The target is an alkyl hydroperoxide reductase from Bacteroidota.

Target sequence: MKRQILMMAMLLLSTISFAQEEKTNIEQKKLPSVSLRTVDGDQVNTGGLGIKGPIIITFWASWCPTCKRELGTLSDLYTDWKDETGVTIVAVSLDDEKTKNNVPTLVNASGWEFLVLMDSNSDFKRAMGVNNTPHTFLINESGEIVYSRNNYAPGDEDLLYEALLKLKK

Starting nanobody: EVQLVESGGGLVQPGGSLTLSCAASGFTFDLWYMAWYRQAPGKKRELVAAITDDGSTKYMDSVKGRFTISRDNAKNSVYLQMNSLRAEDTAVYYCARLYPRRFRVASWGQGTLVTVSS

In silico complex, binder last:
Amino acid sequence: MKRQILMMAMLLLSTISFAQEEKTNIEQKKLPSVSLRTVDGDQVNTGGLGIKGPIIITFWASWCPTCKRELGTLSDLYTDWKDETGVTIVAVSLDDEKTKNNVPTLVNASGWEFLVLMDSNSDFKRAMGVNNTPHTFLINESGEIVYSRNNYAPGDEDLLYEALLKLKK
Amino acid sequence: EVQLVESGGGLVQPGGSLTLSCAASGFTFDLWYMAWYRQAPGKKRELVAAITDDGSTKYMDSVKGRFTISRDNAKNSVYLQMNSLRAEDTAVYYCARLYPRRFRVASWGQGTLVTVSS
């Protein structure tokens, strides 16, 4: 009697574990909807950017040397990646009220052709679960997050590129 | 870390043959185009042969019919079979990892010297 109850309890625990695994395998996270402004002052919503093709989203700040190194590398590659895959790069600045005016100056001086969004209140940073910069995401055409990387070292853009190719455009 | 390690270079007489090998690591090999470049003393580095991810090939005119590029995705390796070698083929040969667009070089190997001399 006690062994049969123990075996039935172990079977019930097994079925509970399978149900929890199914719940953890649900749909990939989608890009959240947050109202931001472009570096030029235009209002946009991140849930409806109107961008066709995959999207690279990179969180950065004007005071972040590692972020600027990554964006410089991505800028050099951008025309080729866009022509090959249709990707759009969106650079989201975390500069606050004290430093936000540095962003247009830096972008213009660097010749970057990214879409630049201002997240001065960190609303989009929080919605995306970003703790530290730089942080880079790849978003597929369905709006799903399919790649996420915190920090940057030279060569990490190759992993991003491989993720981009796997989207089978 | 991306590594491209060439081997198989050396001294060979005119009309001879060599096989160059490049062992690749640190990236997803079958997603990338691969190539061989060469640089003779005082000359610019030039594309010799390229191979796409699916095995399509391209050659510079002076090596067509003499050189064959191939890849083995299971071994993460690219090869250059060089036949009917000439003195003008003397150079340092470099393995390269390429983006498909404009054959932009992402990484270089260290190079292997091929000398064609009597």
């Amino acid at each position: 009697m006690k062994r049969q109850i123990l075996m039935m309890a172990m079977l019930l625990l097994s079925t509970i574990s399978f149900a929890q695994e199914e719940k953890t395998n649900i749909e990939q996270k989608k890009l959240p909807s947050v109202s931001l402004r472009t570096v030029d002052g235009d209002q946009v919503n991140t849930g409806g950017l109107g961008i066709k093709g995959p999207i690279i989203i990179t969180f950065w700040a004007s005071w972040c040397p590692t972020c600027k190194r990554e964006l410089g590398t991505l800028s050099d590659l951008y025309t080729d990646w866009k022509d090959e895959t249709g990707v759009t790069i969106v650079a989201v600045s975390l500069d606050d009220e004290k430093t936000k005016n540095n962003v247009p100056t830096l972008v213009n001086a660097s010749g970057w052709e990214f879409l630049v969004l201002m997240d001065s209140n960190s609303d989009f940073k929080r919605a995306m679960g970003v703790n530290n910069t730089p942080h880079t995401f790849l978003i597929n055409e369905s709006g799903e997050i399919v790649y996420s990387r915190n920090n940057y070292a030279p060569g990490d853009e190759d992993l991003l590129y491989e993720a981009l190719l796997k989207l089978k455009k | 870390e991306v590594q491209l390690v060439e081997s198989g270079g050396g001294l060979v007489q005119p009309g001879g043959s060599l096989t160059l090998s490049c062992a690749a690591s640190g990236f997803t090999f079958d997603l990338w185009y691969m190539a061989w470049y060469r640089q003779a003393p005082g000359k610019k580095r030039e594309l010799v042969a390229a191979i796409t991810d699916d095995g399509s090939t391209k050659y510079m005119d002076s090596v067509k019919g003499r050189f064959t590029i191939s890849r083995d995705n299971a071994k993460n390796s690219v090869y250059l079979q060089m036949n009917s070698l000439r003195a003008e083929d003397t150079a340092v040969y470099y393995c390269a990892r390429l983006y498909p667009r404009r054959f932009r070089v992402a990484s270089w190997g260290q190079g292997t010297l091929v000398t064609v001399s009597s």

All structures and outcomes here are computed predictions, not measurements.

Is it correct to say that the R104F mutant outperforms the starting design in binding the target? No, it is predicted to underperform. In the binder's CDR3 loop, Arg104 forms a salt bridge with target Asp80, hydrogen-bonds to the Asp76 backbone and rests against Leu77. Phenylalanine can supply neither polar bond, a likely cause, though the mutant cannot be placed reliably.

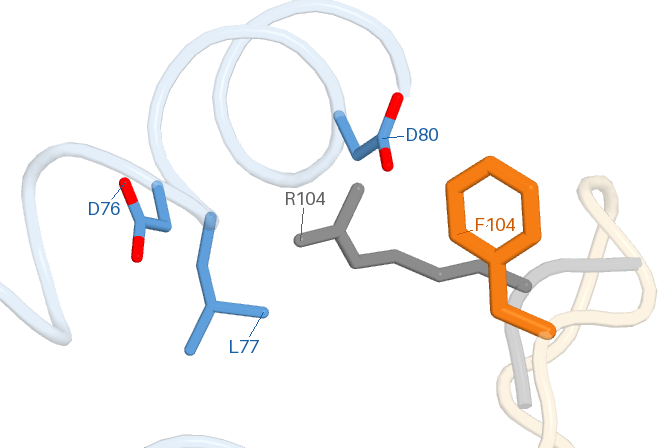
R104F, with the old side chain gray, the new one orange, and target Asp76, Leu77 and Asp80 blue. These views use one predicted model apiece and draw its polar contacts as dashes; some don't hold up in repeat predictions, and the text doesn't count them.

W32V+R104T would impair recognition of the target. True? True, predicted recognition is greatly impaired. The binder's Trp32, in CDR1, lies against target Asp158, Tyr161 and Glu162 and hydrogen-bonds to the last. Valine is much smaller, and threonine removes the charge at 104. No dependable pose emerges, and either substitution could be responsible.

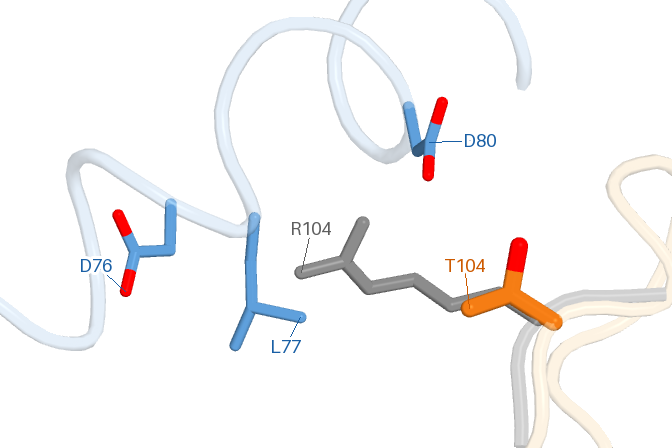
R104T laid onto the earlier design's pose, beside target Asp76, Leu77 and Asp80.

Is binding worse or better with F27N+W32Y? Far worse, by prediction. In CDR1, the binder's Phe27 only grazes target Glu162 but may support its own loop, while tyrosine may cover less of the target than Trp32 does. Without a trustworthy pose, both explanations remain guesses.

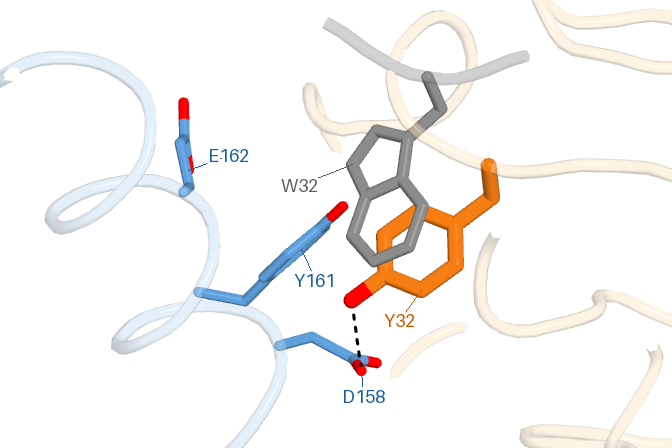
W32Y with target Asp158, Tyr161 and Glu162.

Would you expect A106S to help this binder engage the target? Yes, it is predicted to help, and this mutant becomes the incumbent, the design to beat. In CDR3, Ala106 makes no lasting contact, whereas serine brushes target Asp158. The binder's Arg97 also settles against Asp158, while its Pro100 leaves target Glu84. A small hydroxyl group plausibly suits this acidic neighbor.

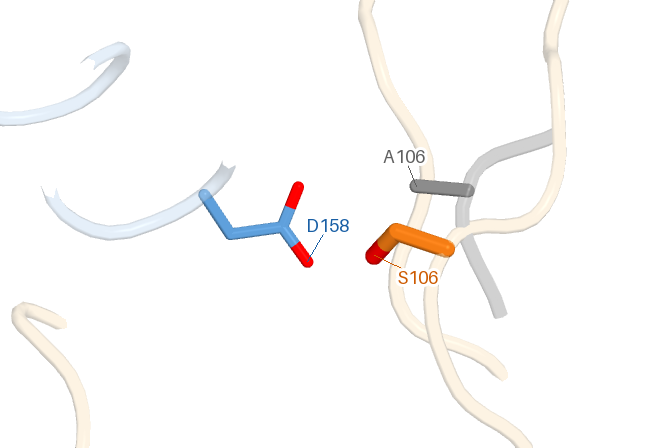
A106S with target Asp158.

Does the L31Q mutant outperform the incumbent? No, it is predicted to underperform badly. The binder's Leu31, in CDR1, leans on target Glu162 and Lys166. Leucine may fit the hydrocarbon stems of these charged residues better than polar glutamine does, although the mutant's placement is uncertain.

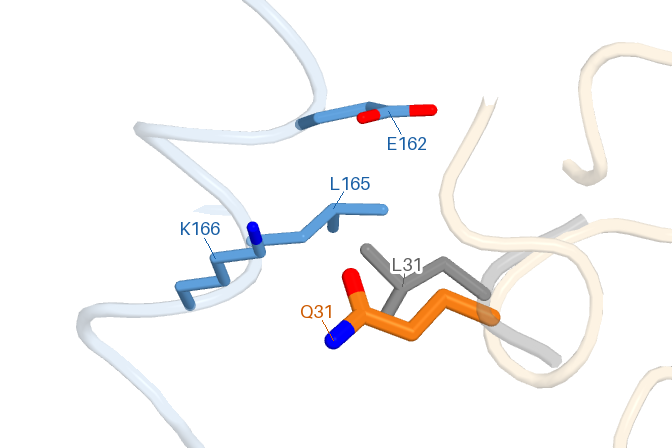
L31Q laid onto the earlier design's pose, beside target Glu162, Leu165 and Lys166.

F103Y would impair recognition. True? Not true; predicted recognition stays about steady. Neither ring makes lasting contact with the target from this CDR3 position, so the added hydroxyl seems to have little to do. The incumbent keeps Phe103.

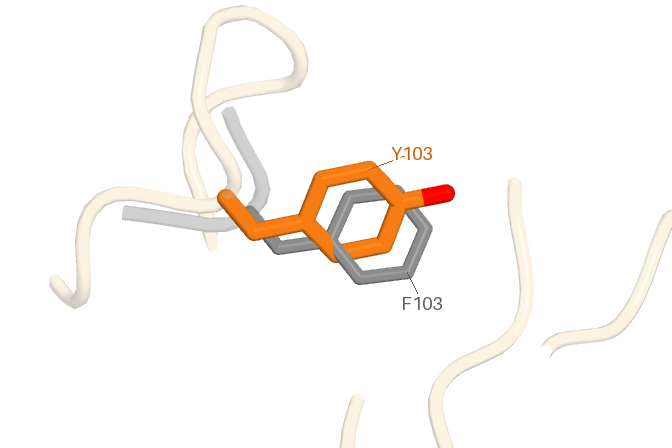
F103Y, with no target residue near enough to be drawn.

Is binding worse or better with Y99F+S106T? It is modelled as far worse. The binder's Tyr99, in CDR3, nestles against target Leu77, Trp81 and Tyr161 and hydrogen-bonds to Asp158. Phenylalanine lacks its hydroxyl, and threonine adds bulk at 106, near the same aspartate. Either could disturb the fit, but there is no reliable pose to check.

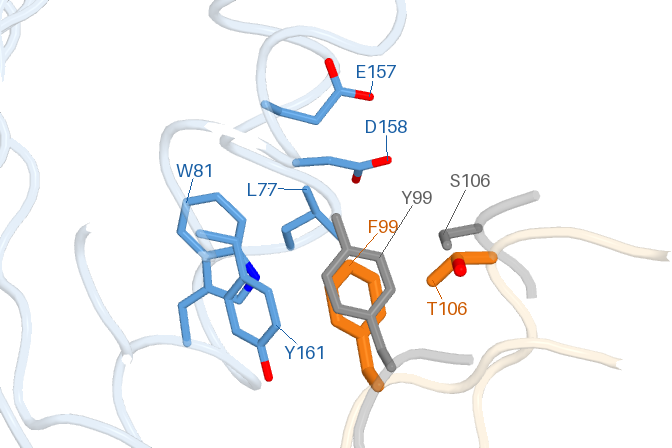
Y99F+S106T with target Leu77, Trp81, Asp158 and Tyr161.

Would you expect R102A to help the binder engage? No, it is expected to hinder engagement. Arg102, in CDR3, forms a salt bridge with target Asp80, which alanine hardly reaches. The binder's Arg101 also loses its Asp80 contact and its salt bridge to target Asp83, gaining a hydrogen bond to that residue's backbone. Reduced charge pairing probably explains the decline.

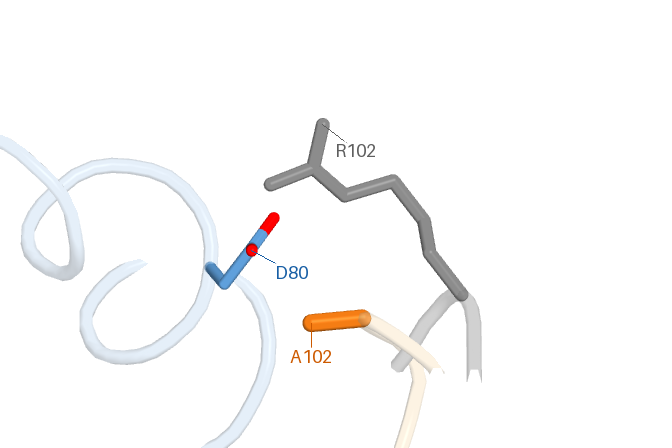
R102A with target Asp80.

Is it correct that Y99T+R102K outperforms the incumbent? No, its predicted binding is weaker. Of the target partners of binder Tyr99, threonine keeps only Tyr161, and Lys102 touches target Asp80 without the former salt bridge. The binder's Arg97, Arg101 and Arg104 all lose packing, though its Pro100 gains target Leu165. The loop appears to sit more loosely, but neither substitution can be singled out.

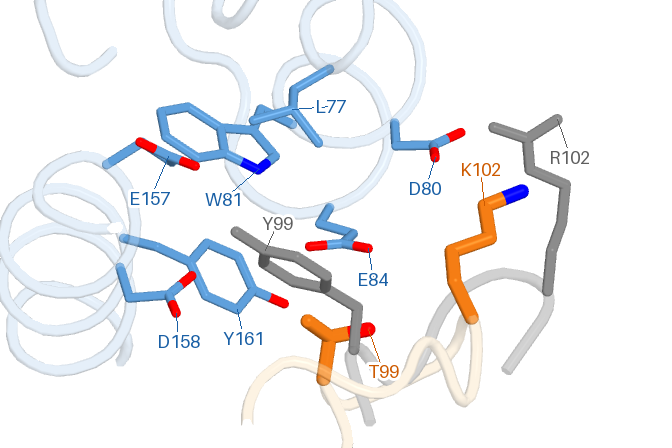
Y99T+R102K with target residues including Leu77, Asp80, Trp81, Asp158 and Tyr161.

R97K+Y99D would impair recognition. True? True, predicted recognition suffers severely. The binder's Arg97, in CDR3, forms a salt bridge with target Asp158. Lysine keeps the charge but changes the geometry, while aspartate at 99 replaces a well-packed ring with a negative charge near that same acid. Repulsion is plausible, though the mutant has no convincing pose.

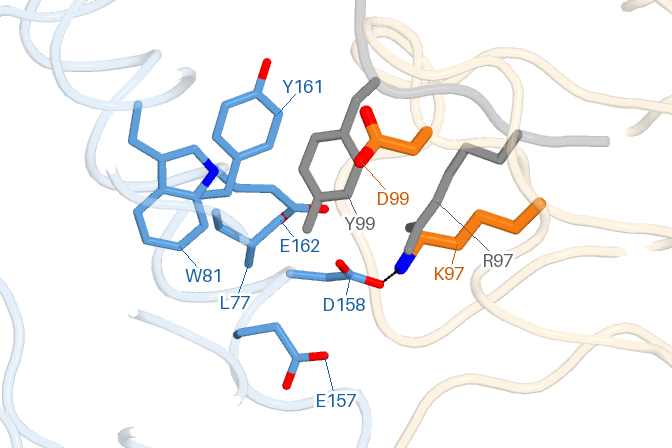
R97K+Y99D with target residues including Leu77, Trp81, Asp158 and Tyr161.

Is binding worse or better with R104Y? Worse, according to the prediction. In this incumbent, binder Arg104 only rests against target Leu77, and the mutant cannot be placed with confidence, so the contacts explain little. Together with R104F, the result suggests that a neutral ring is a poor replacement for a flexible positive side chain here.

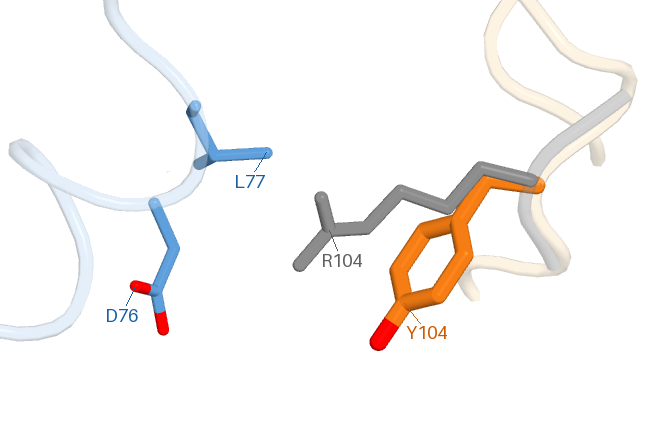
R104Y with target Asp76 and Leu77.

Would you expect T28R+R101V to help engagement? No, it is predicted to hinder it greatly. The binder's Thr28, in CDR1, hydrogen-bonds to target Glu162 through both backbone and side chain, while its Arg101 touches target Asp80 and pairs with Asp83. Arginine may crowd the first site and valine cannot form a salt bridge at the second, but the mutant's pose is unresolved.

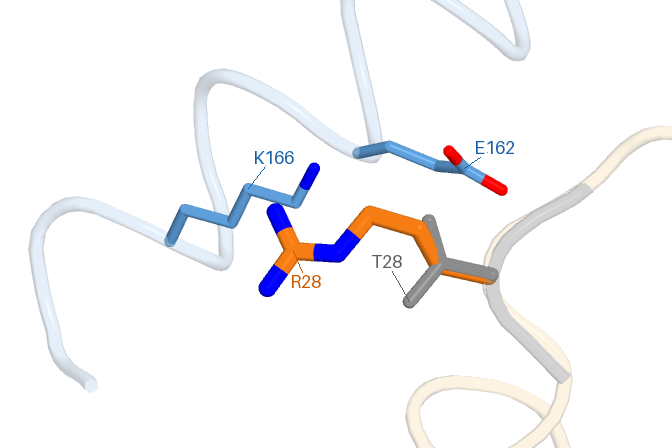
T28R laid onto the earlier design's pose, beside target Glu162 and Lys166.

Does the P100R+R102G mutant outperform the incumbent? Yes, by a wide predicted margin, and it becomes the new incumbent. In CDR3, Pro100 rests on target Tyr161. Arginine instead reaches target Glu84 and Leu165 and hydrogen-bonds to Tyr161 through its own backbone, despite approaching the like-charged Lys168. The binder's Tyr99 also gains packing against target Asp158. Gly102 gives up the salt bridge to target Asp80, and binder Arg101 loses its bridge to Asp83. The new contacts, perhaps aided by glycine's flexibility, seem to outweigh these losses, but the credit belongs to the pair.

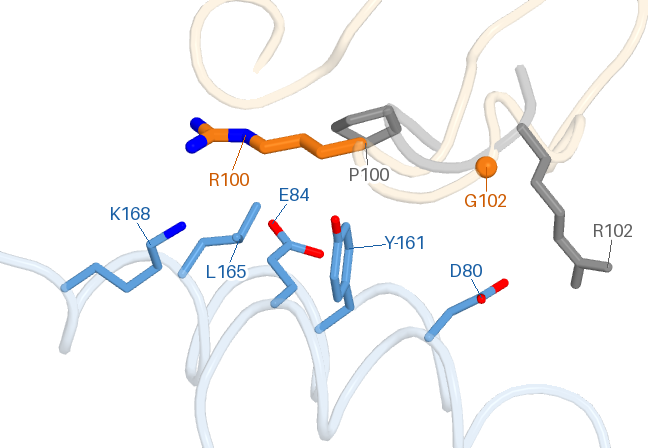
P100R+R102G with target Asp80, Glu84, Tyr161, Leu165 and Lys168.

R104K would impair recognition. True? Not true; modelled recognition holds roughly steady, and the incumbent stays. Lysine loses arginine's contact with target Leu77 but preserves the Asp80 salt bridge and the hydrogen bond to the Asp76 backbone. Those polar bonds therefore look like this position's main contribution.

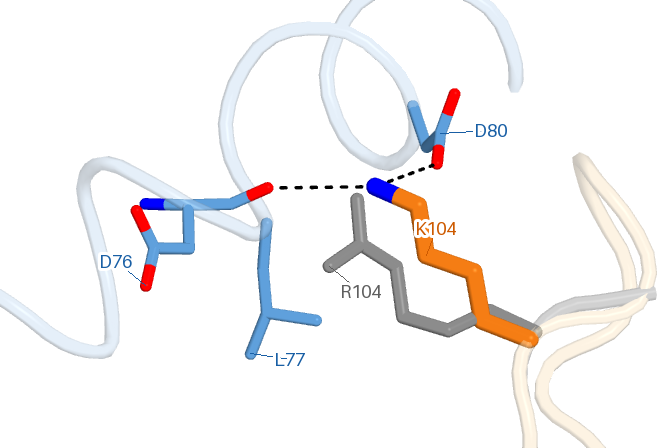
R104K with target Asp76, Leu77 and Asp80.

Is binding worse or better with Y99W+R100W? Predicted binding is far worse. The binder's Tyr99 fits against target Leu77, Asp158 and Tyr161, and its Arg100 extends to Glu84 and Leu165. Adjacent tryptophans may be too bulky, or the lost charge may matter. No reliable pose settles the question.

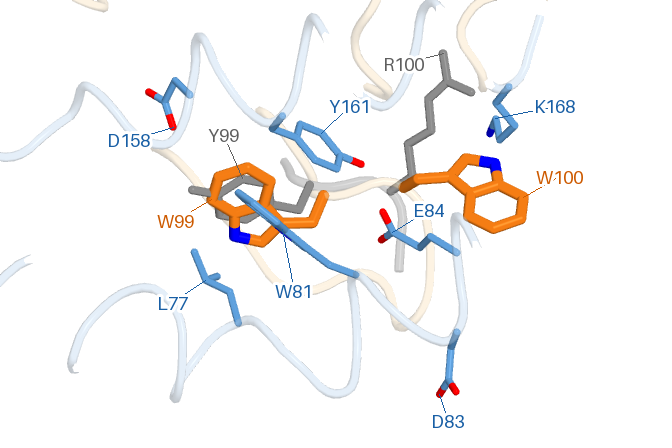
Y99W+R100W with target residues including Leu77, Glu84, Asp158 and Tyr161.

Would you expect Y99W+S106H to help engagement? No, predicted engagement seems unaffected, so the incumbent stands. Binder Trp99 lies against target Leu77, Trp81 and Tyr161 but loses tyrosine's contacts with Asp158. His106 keeps the hydrogen bond that Ser106 now makes to that aspartate and adds packing, while binder Arg104 slips off Leu77. Tryptophan can thus fit at 99, which casts suspicion on R100W in the previous mutant, although histidine may be compensating here.

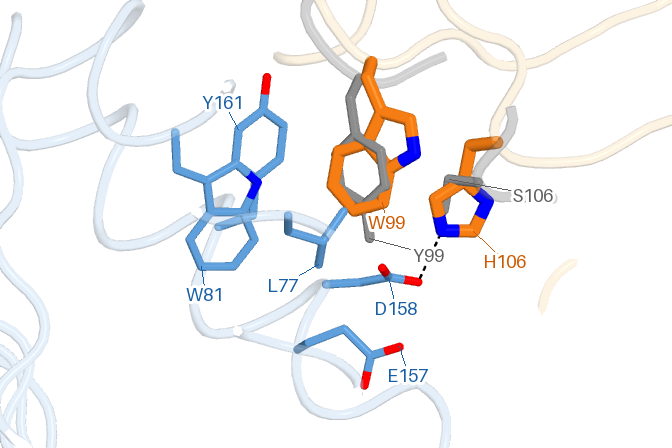
Y99W+S106H with target Leu77, Trp81, Asp158 and Tyr161.

The best design overall carries P100R+R102G+A106S. It is predicted to bind far better than the start, with moderate confidence in its modelled interface.

Final sequence: EVQLVESGGGLVQPGGSLTLSCAASGFTFDLWYMAWYRQAPGKKRELVAAITDDGSTKYMDSVKGRFTISRDNAKNSVYLQMNSLRAEDTAVYYCARLYRRGFRVSSWGQGTLVTVSS

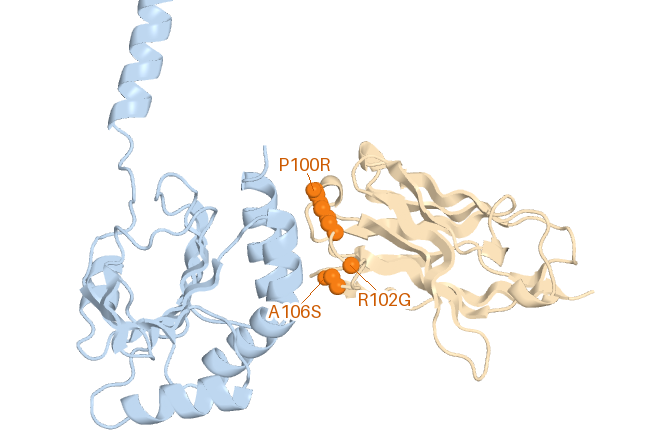
The final complex, with the target pale blue, the binder pale orange and side chains that differ from the start as orange spheres.

The predictions favor a binder that meets this acidic, largely helical surface with positive charges and hydrogen-bond donors around an aromatic center. In CDR1, Thr28, Leu31 and Trp32 gather around target Glu162, and hydrophobic leucine is strongly preferred to glutamine at 31. In CDR3, Arg97 and a donor such as serine at 106 engage target Asp158, while a ring at 99 covers target Leu77 and Tyr161. Arg101 lies along target Asp80, Asp83 and Glu84, and position 104 does best with arginine or lysine facing Asp80. The largest predicted gain comes from arginine at 100 together with glycine at 102.

The predictions argue against aromatic residues at 104 and against simply trimming Arg102 to alanine. They also disfavor a smaller residue at 32, a small or acidic one at 99 and tryptophan at 100, though these warnings rest on paired substitutions and are less certain.